# Fitting a nanobody to an ABM domain

How does a binder grip a surface where oily side chains lie among charged groups and exposed backbone? Covering nonpolar atoms is generally favorable, but any polar group buried with them gives up water and needs a new partner. That was the problem posed by a site formed from the helices, strands and loops of a fungal ABM domain-containing protein.

The target: MTNFHGISLHMTVYIDPTNLPAFWKAFKPVYEHVIAEPECTFFEVYQDPENPGTITWVENWSKPKEWLVEVQANKPYYKEYFAATVPLYLKPREVKVLDRVGAPYAAVKMENGGYNVCT

The starting nanobody: QWQLVESGGGLVQAGGSLRLSCTASGFTLSNHMVGWYRQTAGNEREWVAFINSGGRTNYADSVKGRFTISRDNAKNTVYLQMNSLKPEDTAVYYCATEDNTPRARLLGETYWGQGTPVTVSS

A model of the two together, with the target as the first chain:
């Protein structure tokens, strides 16, 4: 018997830095939709300081991978994002799907960490 | 259903050339980005070359100027032309594509071929 504590998607894309404005323009609307989903429990985006076109983000979900494939992936707001960003890839993106270990190995500082409250 | 089959590998002397083929069945490859990867024993697969559906290409630094990726939509095939081969190019070469259906695209599911071995003798 395995307790389910959610999953984490670790996503990396490789964009020419000159195309980052186009990437962010496409990314912002899908980001706003995703963080509004009740099942999305964490979202943070990172940029490689040595390679600014290398963008990584983490999405945590309270639902399993199968639910993401059957439900979340069908959300229509992904269509414009992929149409705009897939042509910008310099090489194939990297995707890791991880099980969350859960407490006690999950902690965040809301006020000091700069995280938004999504309510 | 979806299959990718690599071919064209073999034994070649250093400085020689080979052309690898990646042929798709069960779907139209022209709508997909395709990557070539290679793997030596005990190591992870290394990305080598990329072509997107619009024809944009990119290469790993280790093969730039020597390898060329191209697409023949009429044959549903992607090629990797490998010139000026070196012993360090010895590997099993794989082609891969992402499933671009809406259901799978969020997680970036990847289809791999069986691989074609390339040996470059000194």
């Amino acid at each position: 018997m395995t307790n389910f504590h959610g999953i984490s998607l670790h996503m990396t894309v490789y964009i020419d830095p000159t195309n980052l404005p186009a990437f962010w323009k496409a990314f912002k609307p899908v980001y706003e939709h995703v963080i509004a989903e009740p099942e999305c429990t964490f979202f943070e985006v990172y940029q490689d300081p040595e390679n600014p076109g290398t963008i990584t983000w983490v999405e945590n979900w309270s639902k399993p991978k199968e639910w993401l494939v059957e439900v979340q992936a069908n959300k229509p707001y992904y269509k414009e994002y992929f149409a705009a960003t897939v042509p910008l890839y310099l090489k194939p993106r990297e995707v890791k799907v991880l099980d969350r270990v859960g407490a006690p190995y999950a902690a965040v500082k809301m006020e000091n960490g700069g995280y938004n409250v999504c309510t | 259903q979806w299959q990718l089959v690599e071919s064209g590998g073999g034994l070649v002397q250093a400085g020689g050339s080979l052309r690898l083929s990646c042929t798709a069945s069960g779907f139209t490859l022209s709508n997909h980005m395709v990557g070539w990867y290679r793997q030596t024993a005990g190591n992870e697969r290394e990305w080598v070359a990329f072509i997107n559906s619009g024809g944009r290409t990119n290469y790993a630094d280790s093969v730039k100027g020597r390898f060329t990726i191209s697409r023949d939509n009429a044959k549903n095939t992607v090629y990797l032309q490998m010139n000026s081969l070196k012993p360090e190019d010895t590997a099993v070469y794989y082609c891969a594509t992402e499933d671009n259906t809406p259901r799978a695209r969020l997680l970036g599911e990847t289809y791999w071929g069986q691989g074609t071995p390339v040996t470059v003798s000194s």

None of these binders was made or tested, and all structures and binding effects were computed.

In the starting model, the binder's CDR1, CDR2 and framework residue Trp47 met the target loop from Tyr89 to Pro92, while CDR3 reached target Arg93 and the helices. Each variant was compared with its parent, the best design up to that point.

## 1. F50Y and E98D

Binder Phe50, in CDR2, lay against target Tyr89, Leu90, Lys91 and Pro92, and Glu98, in CDR3, formed a salt bridge with target Arg93. The variant was predicted to bind less strongly than the parent. Tyr50 kept the loop contacts, but Asp98 had no lasting partner, suggesting that the shorter acid could not reach Arg93.

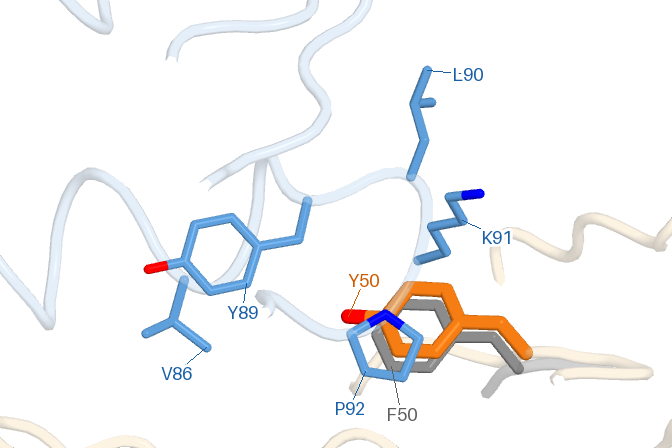
F50Y is shown with target Val86 and Tyr89 to Pro92, the old side chain in gray, the new in orange and the target residues in blue. In every panel, a dashed line is a polar contact in that particular model; a bond that most other predictions lack is treated as absent in the text.

## 2. R105Y and L107F

In CDR3, Arg105 rested on target Phe82 and hydrogen-bonded through its backbone to Arg93, while Leu107 touched target Leu9, Lys65 and Val69. Relative to the parent, the pair was predicted to harm binding. The variant could not be placed reliably, so crowding by the rigid rings was only a guess.

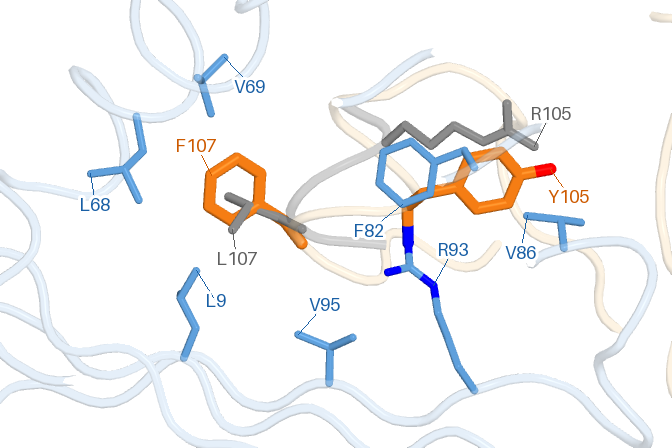
L107F and R105Y are shown with target Leu9, Leu68, Val69, Phe82 and Arg93.

## 3. L29V, M33L and R105L

In CDR1, Leu29 had no persistent contact and Met33 touched target Tyr89; Arg105 met target Phe82 and Arg93. For predicted binding, the combination was detrimental. Val29 stayed uninvolved, Leu105 kept the arginine's partners, and Leu33 traded target Tyr89 for Pro92. That trade may have been the cost.

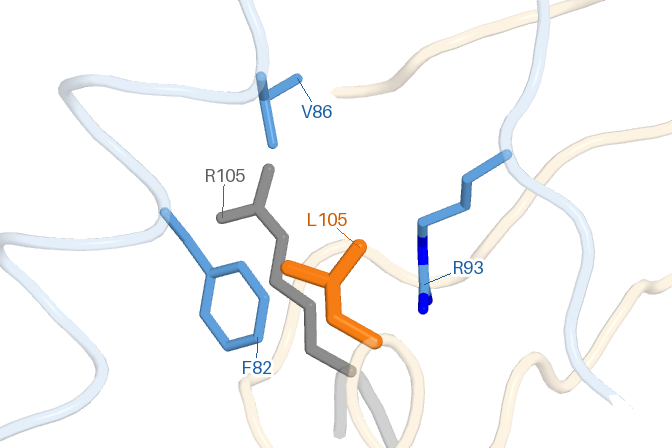
R105L is shown with target Phe82, Val86 and Arg93.

## 4. R103W and R105W

These CDR3 arginines leaned on target Val69 and Phe82, respectively. With tryptophans in their place, computed binding was weaker than the parent's. No dependable structure emerged to explain it, although the broad indole rings may have been hard to fit so close together.

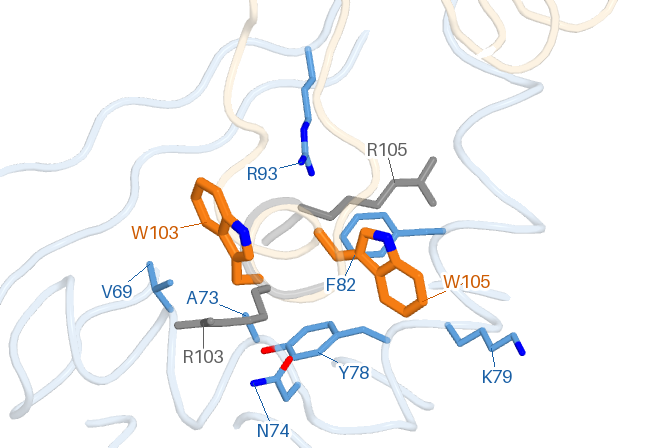
R103W and R105W are shown with target Val69, Ala73, Tyr78, Phe82 and Arg93.

## 5. R56L and G108D

Arg56, in CDR2, only grazed target Asp16 and Pro87 to Leu90, and Gly108, in CDR3, brushed target Arg93 and Val95. The substitutions were expected to weaken binding relative to the parent. The new geometry was uncertain, and contacts offered no explanation.

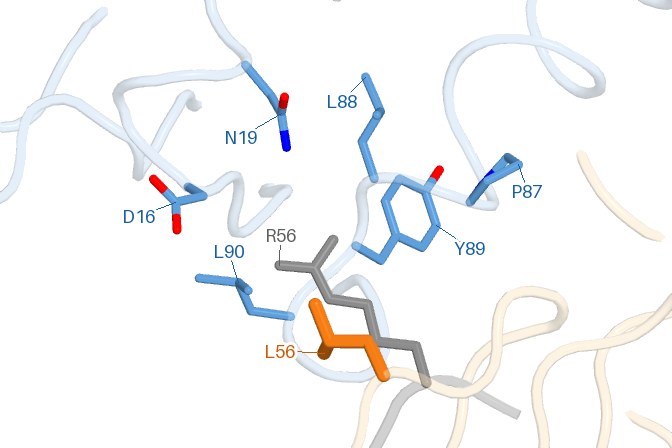
R56L is shown with target Asp16, Asn19 and Pro87 to Leu90.

## 6. R103S and R105L

Binder Arg103 still touched target Val69, and Arg105 target Phe82 and Arg93. As far as modelled binding went, this pair was beneficial, and the variant became the parent.

Ser103 and Leu105 kept those contacts, including the backbone hydrogen bond, though binder Leu107 lost target Val69. Leucine plausibly covered the Phe82 ring without bringing a positive charge near Arg93. Yet R105L had also appeared in the unfavorable third variant, so it did not guarantee a gain.

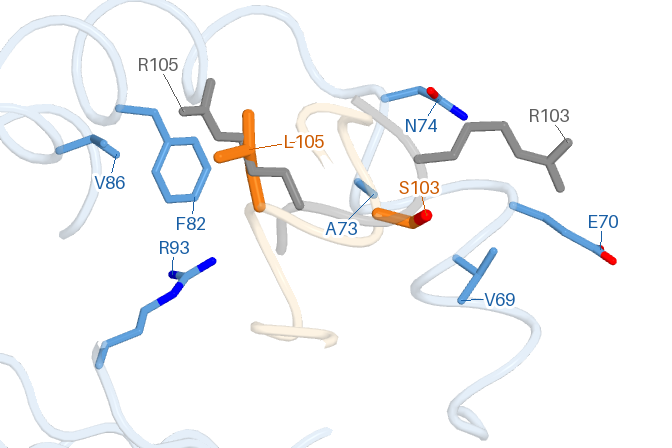
R103S and R105L are shown with target Val69, Ala73, Phe82, Val86 and Arg93.

## 7. G54R and A104G

Gly54, in CDR2, had no regular partner, and the backbone of Ala104, in CDR3, hydrogen-bonded to target Arg93. The variant was predicted to bind more strongly than the parent, and replaced it.

Arg54 now lay against target Pro87, while Gly104 only skimmed Arg93. The added packing may have outweighed the lost bond, or glycine's flexibility may have relaxed CDR3.

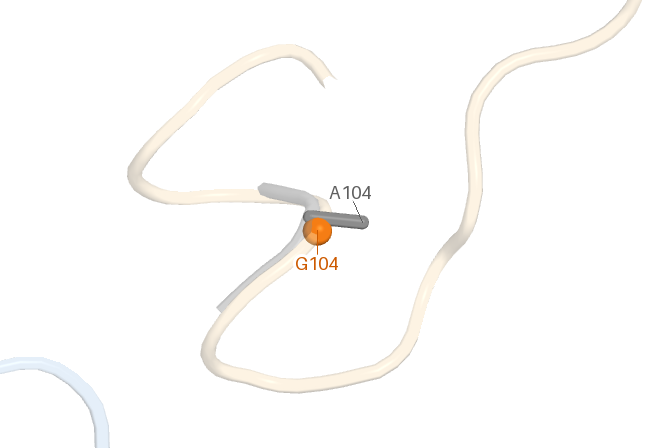
A104G is shown, with no target residue near enough to be drawn.

## 8. F50P and G108Y

Binder Phe50 spanned target Tyr89 to Pro92, and Gly108 lightly met target Arg93 and Val95. The pair was predicted to be detrimental relative to the parent.

Tyr108 settled against Arg93 and Val95, but Pro50 kept only Lys91 and Pro92. Binder Asn52 gained a hydrogen bond to the target's Tyr89 backbone, whereas Asn58 lost its bond to target Leu90 and Glu98 its salt bridge. The losses apparently outweighed the gains.

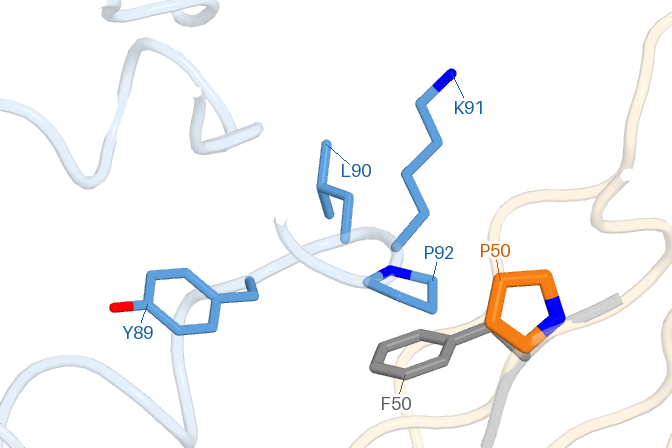
F50P is shown with target Tyr89 to Pro92.

## 9. L106V and L107D

In CDR3, Leu106 touched target Gln72, Ala73 and Tyr78, and Leu107 target Leu9 and Lys65. For computed binding, the change was severely detrimental. No trustworthy arrangement was found. Shortening one leucine may have cost packing, and a carboxylate beside Leu9 could have been expensive to strip of water, even with Lys65 nearby.

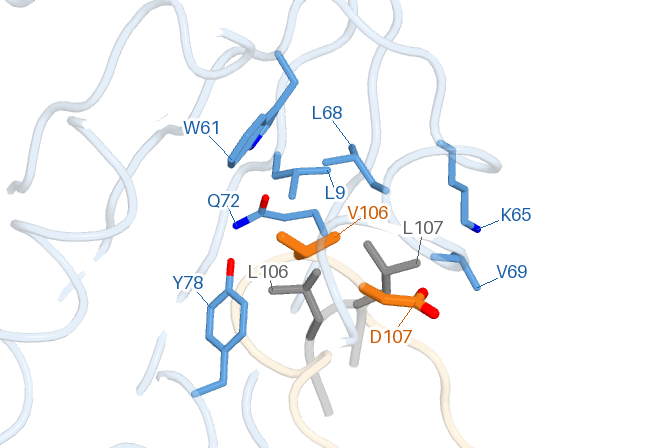
L106V and L107D are shown with target Leu9, Lys65, Leu68, Gln72 and Tyr78.

## 10. F50I and R54N

Binder Phe50 covered target Tyr89 to Pro92, and Arg54 rested on target Pro87. The variant was predicted to bind about as strongly as the parent, which was retained.

Ile50 held only Lys91 and Pro92, and Asn54 scarcely reached Pro87. Binder Asn52, however, gained contact with Pro87 and a hydrogen bond to the target's Val86 backbone, which may have compensated.

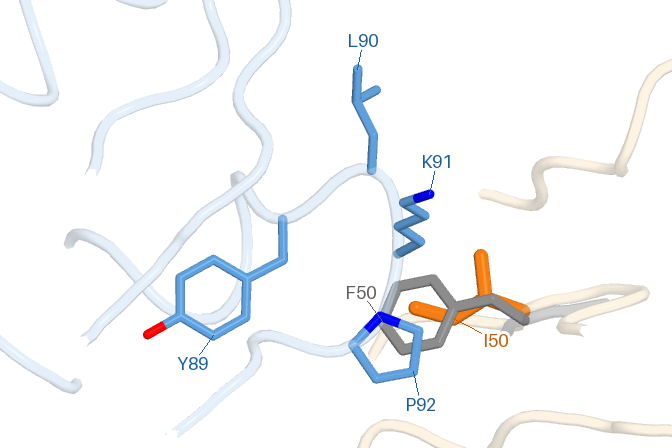
F50I is shown with target Tyr89 to Pro92.

## 11. N31T, M33L and S103R

Asn31, in CDR1, had no lasting contact, Met33 by now touched target Val86 and Tyr89, and Ser103 met target Val69. The set was expected to be strongly detrimental relative to the parent. Thr31 stayed uninvolved and Arg103 kept Val69, but Leu33 lost Tyr89. That loss or the restored charge could have contributed.

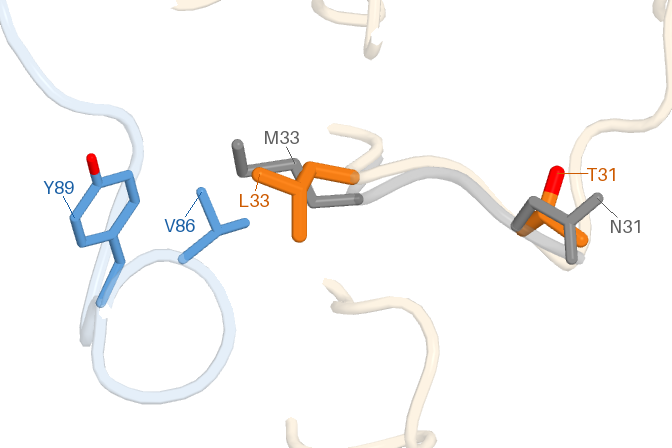
M33L and N31T are shown with target Val86 and Tyr89.

## 12. S103V and L105E

Binder Ser103 touched target Val69, while Leu105 lay on target Phe82 and bonded through its backbone to Arg93. In terms of predicted binding, the pair was very harmful. All those contacts survived, so they did not explain the drop. One possibility was the cost of holding glutamate's charge against a nonpolar ring.

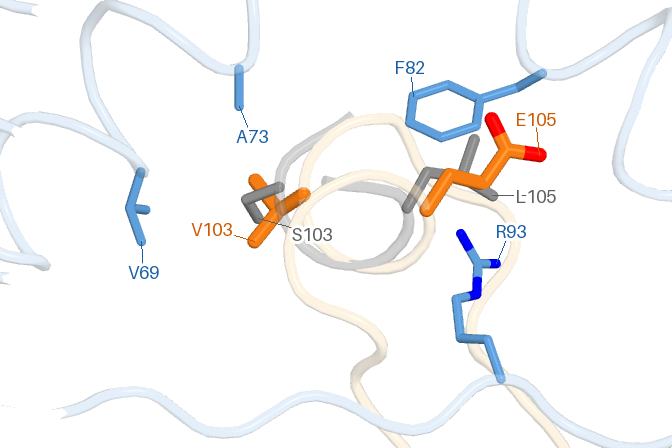
L105E and S103V are shown with target Val69, Ala73, Phe82 and Arg93.

## 13. E98S, S103R and L105R

Binder Glu98 paired with target Arg93, Ser103 with Val69, and Leu105 with Phe82 and Arg93. The variant was computed to bind far less strongly than the parent, and its placement was unresolved. Removing the acid while restoring both arginines made CDR3 more positive, perhaps turning attraction to Arg93 into repulsion.

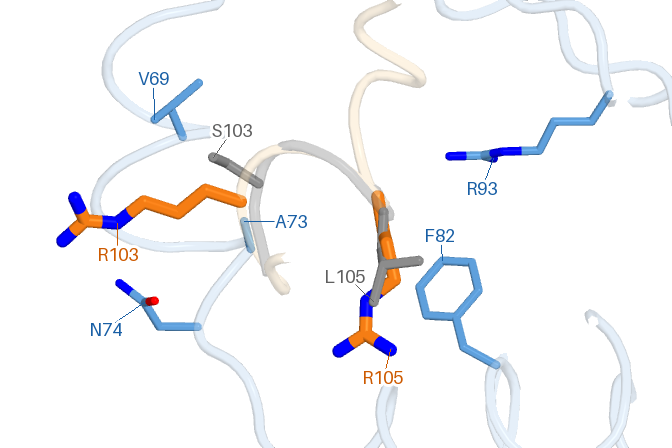
L105R and S103R are shown with target Val69, Ala73, Asn74, Phe82 and Arg93.

## 14. F50Y and L106A

Binder Phe50 lined target Tyr89 to Pro92, and Leu106 met target Gln72, Ala73 and Tyr78. Relative to the parent, the pair was predicted to harm binding greatly.

Tyr50 lost Tyr89, Ala106 reached only Ala73, and binder Pro102 slipped off that same alanine. The methyl group at 106 was probably too small to cover the helical surface, although the tyrosine may have shared the blame.

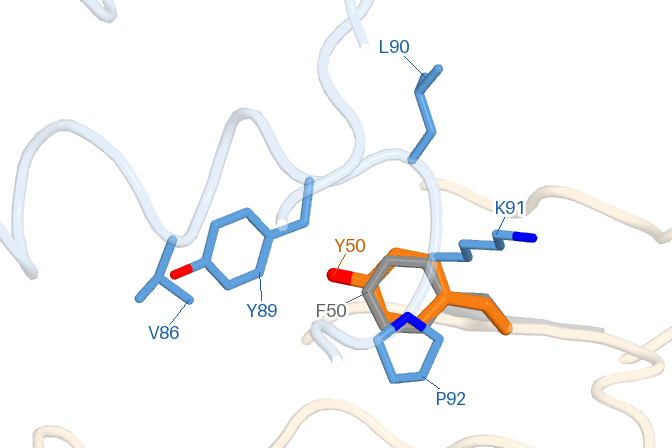
F50Y is shown with target Val86 and Tyr89 to Pro92.

## 15. F50Q and P102L

Binder Phe50 again lay along target Tyr89 to Pro92, and Pro102, in CDR3, touched target Ala73. For modelled binding, the substitutions were strongly detrimental.

Gln50 hydrogen-bonded to the Tyr89 and Leu90 backbone and still touched Lys91 and Pro92. Leu102 moved to target Tyr78, Lys79 and Phe82, while binder Met33 lost Val86 and Leu106 lost Gln72. The new hydrogen bonds seemingly could not repay the missing ring and disturbed packing.

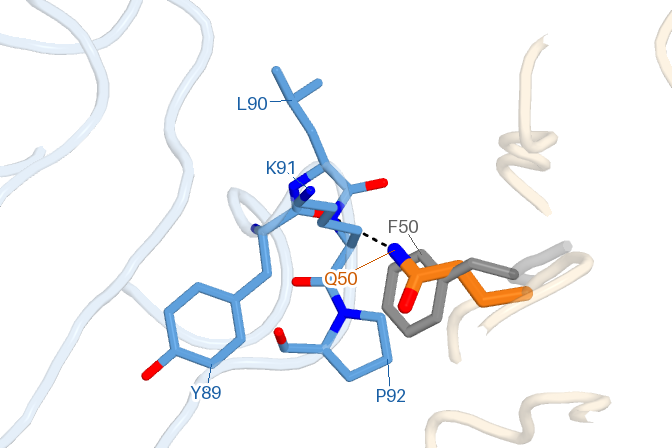
F50Q is shown with target Tyr89 to Pro92.

## 16. M33L and T101S

Binder Met33 bridged target Val86 and Tyr89, whereas Thr101, in CDR3, had no stable partner. The variant was predicted to bind less strongly than the parent. Ser101 remained uninvolved and Leu33 kept only Tyr89, suggesting that branched leucine lacked the reach to cover Val86 as well.

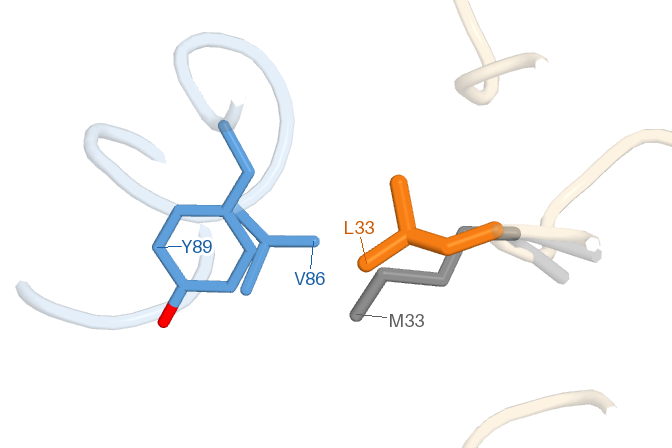
M33L is shown with target Val86 and Tyr89.

## 17. M33F, T101S and T110L

Binder Met33 touched target Val86 and Tyr89, and neither CDR3 threonine consistently met the target. The set was expected to benefit binding relative to the parent, and it was carried forward.

Phe33 held both Val86 and Tyr89, while Ser101 and Leu110 made no lasting contact. Binder Asn52 gained a hydrogen bond to the Tyr89 backbone, Arg56 met target Leu90, and Pro102 reached target Asn74. The ring may have seated the binder better, though indirect effects of the other substitutions remained possible.

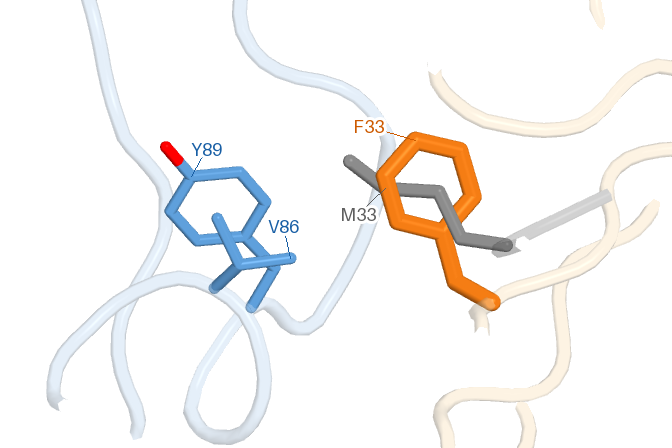
M33F is shown with target Val86 and Tyr89.

## 18. F50D and R56S

Binder Phe50 covered target Tyr89 to Pro92, while Arg56 now formed a salt bridge with target Asp16 and leaned on Leu90. As far as predicted binding went, the pair was severely detrimental.

Neither new residue held the target. Binder Phe33 lost Val86 and Tyr89, and Trp47 lost Lys91, although Ser53 gained a hydrogen bond to the target's Pro87 backbone. Removing both ring and salt bridge probably loosened the grip on this whole loop.

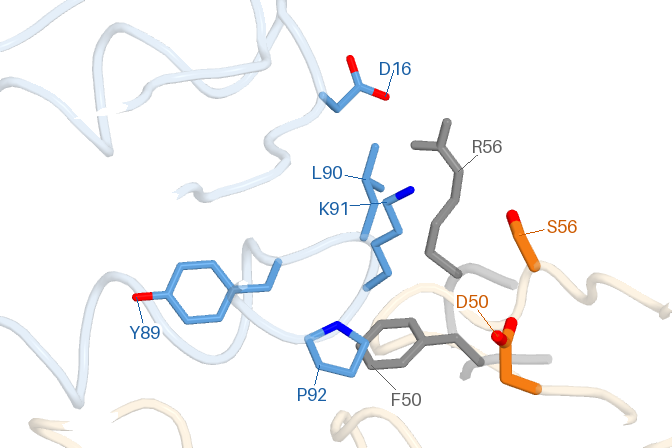
F50D and R56S are shown with target Asp16 and Tyr89 to Pro92.

## What the predictions favored

The best design was variant 17, predicted to bind far better than the start. It carried M33F, G54R, T101S, R103S, A104G, R105L and T110L.

Its sequence: QWQLVESGGGLVQAGGSLRLSCTASGFTLSNHFVGWYRQTAGNEREWVAFINSRGRTNYADSVKGRFTISRDNAKNTVYLQMNSLKPEDTAVYYCATEDNSPSGLLLGELYWGQGTPVTVSS

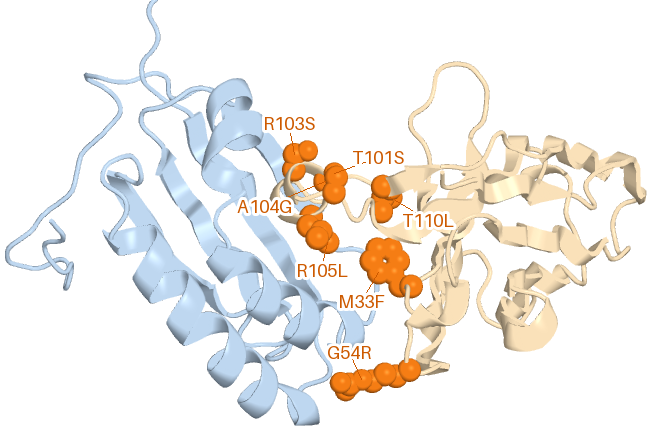
The final complex is shown with the target pale blue, the binder pale orange and the side chains that differ from the start as orange spheres.

Substitutions always came in groups, so preferences at single positions were inferences. Along the target's Val86 to Pro92 stretch, the predictions favored phenylalanine at binder positions 33 and 50, supported by Trp47 and Arg54, with Asn52 and Asn58 bonding to exposed backbone. Isoleucine at 50 was tolerated in one combination, but every variant with proline or a polar group there, or leucine at 33, fared worse.

Against the helices, the predictions favored a compact, mostly nonpolar CDR3: proline at 102, serine at 103, and leucines at 105, 106 and 107 facing target Phe82, Tyr78 and Leu9. They disfavored variants that placed charges or aromatic rings at 103, 105 or 107, or shortened 106.

Charge seemed best placed opposite a partner, as with binder Arg56 and target Asp16. Keeping binder Glu98 was also favored, although its salt bridge was not among the final contacts. Overall, the models preferred well-fitted nonpolar side chains at the main contacts, with polar partners arranged around them.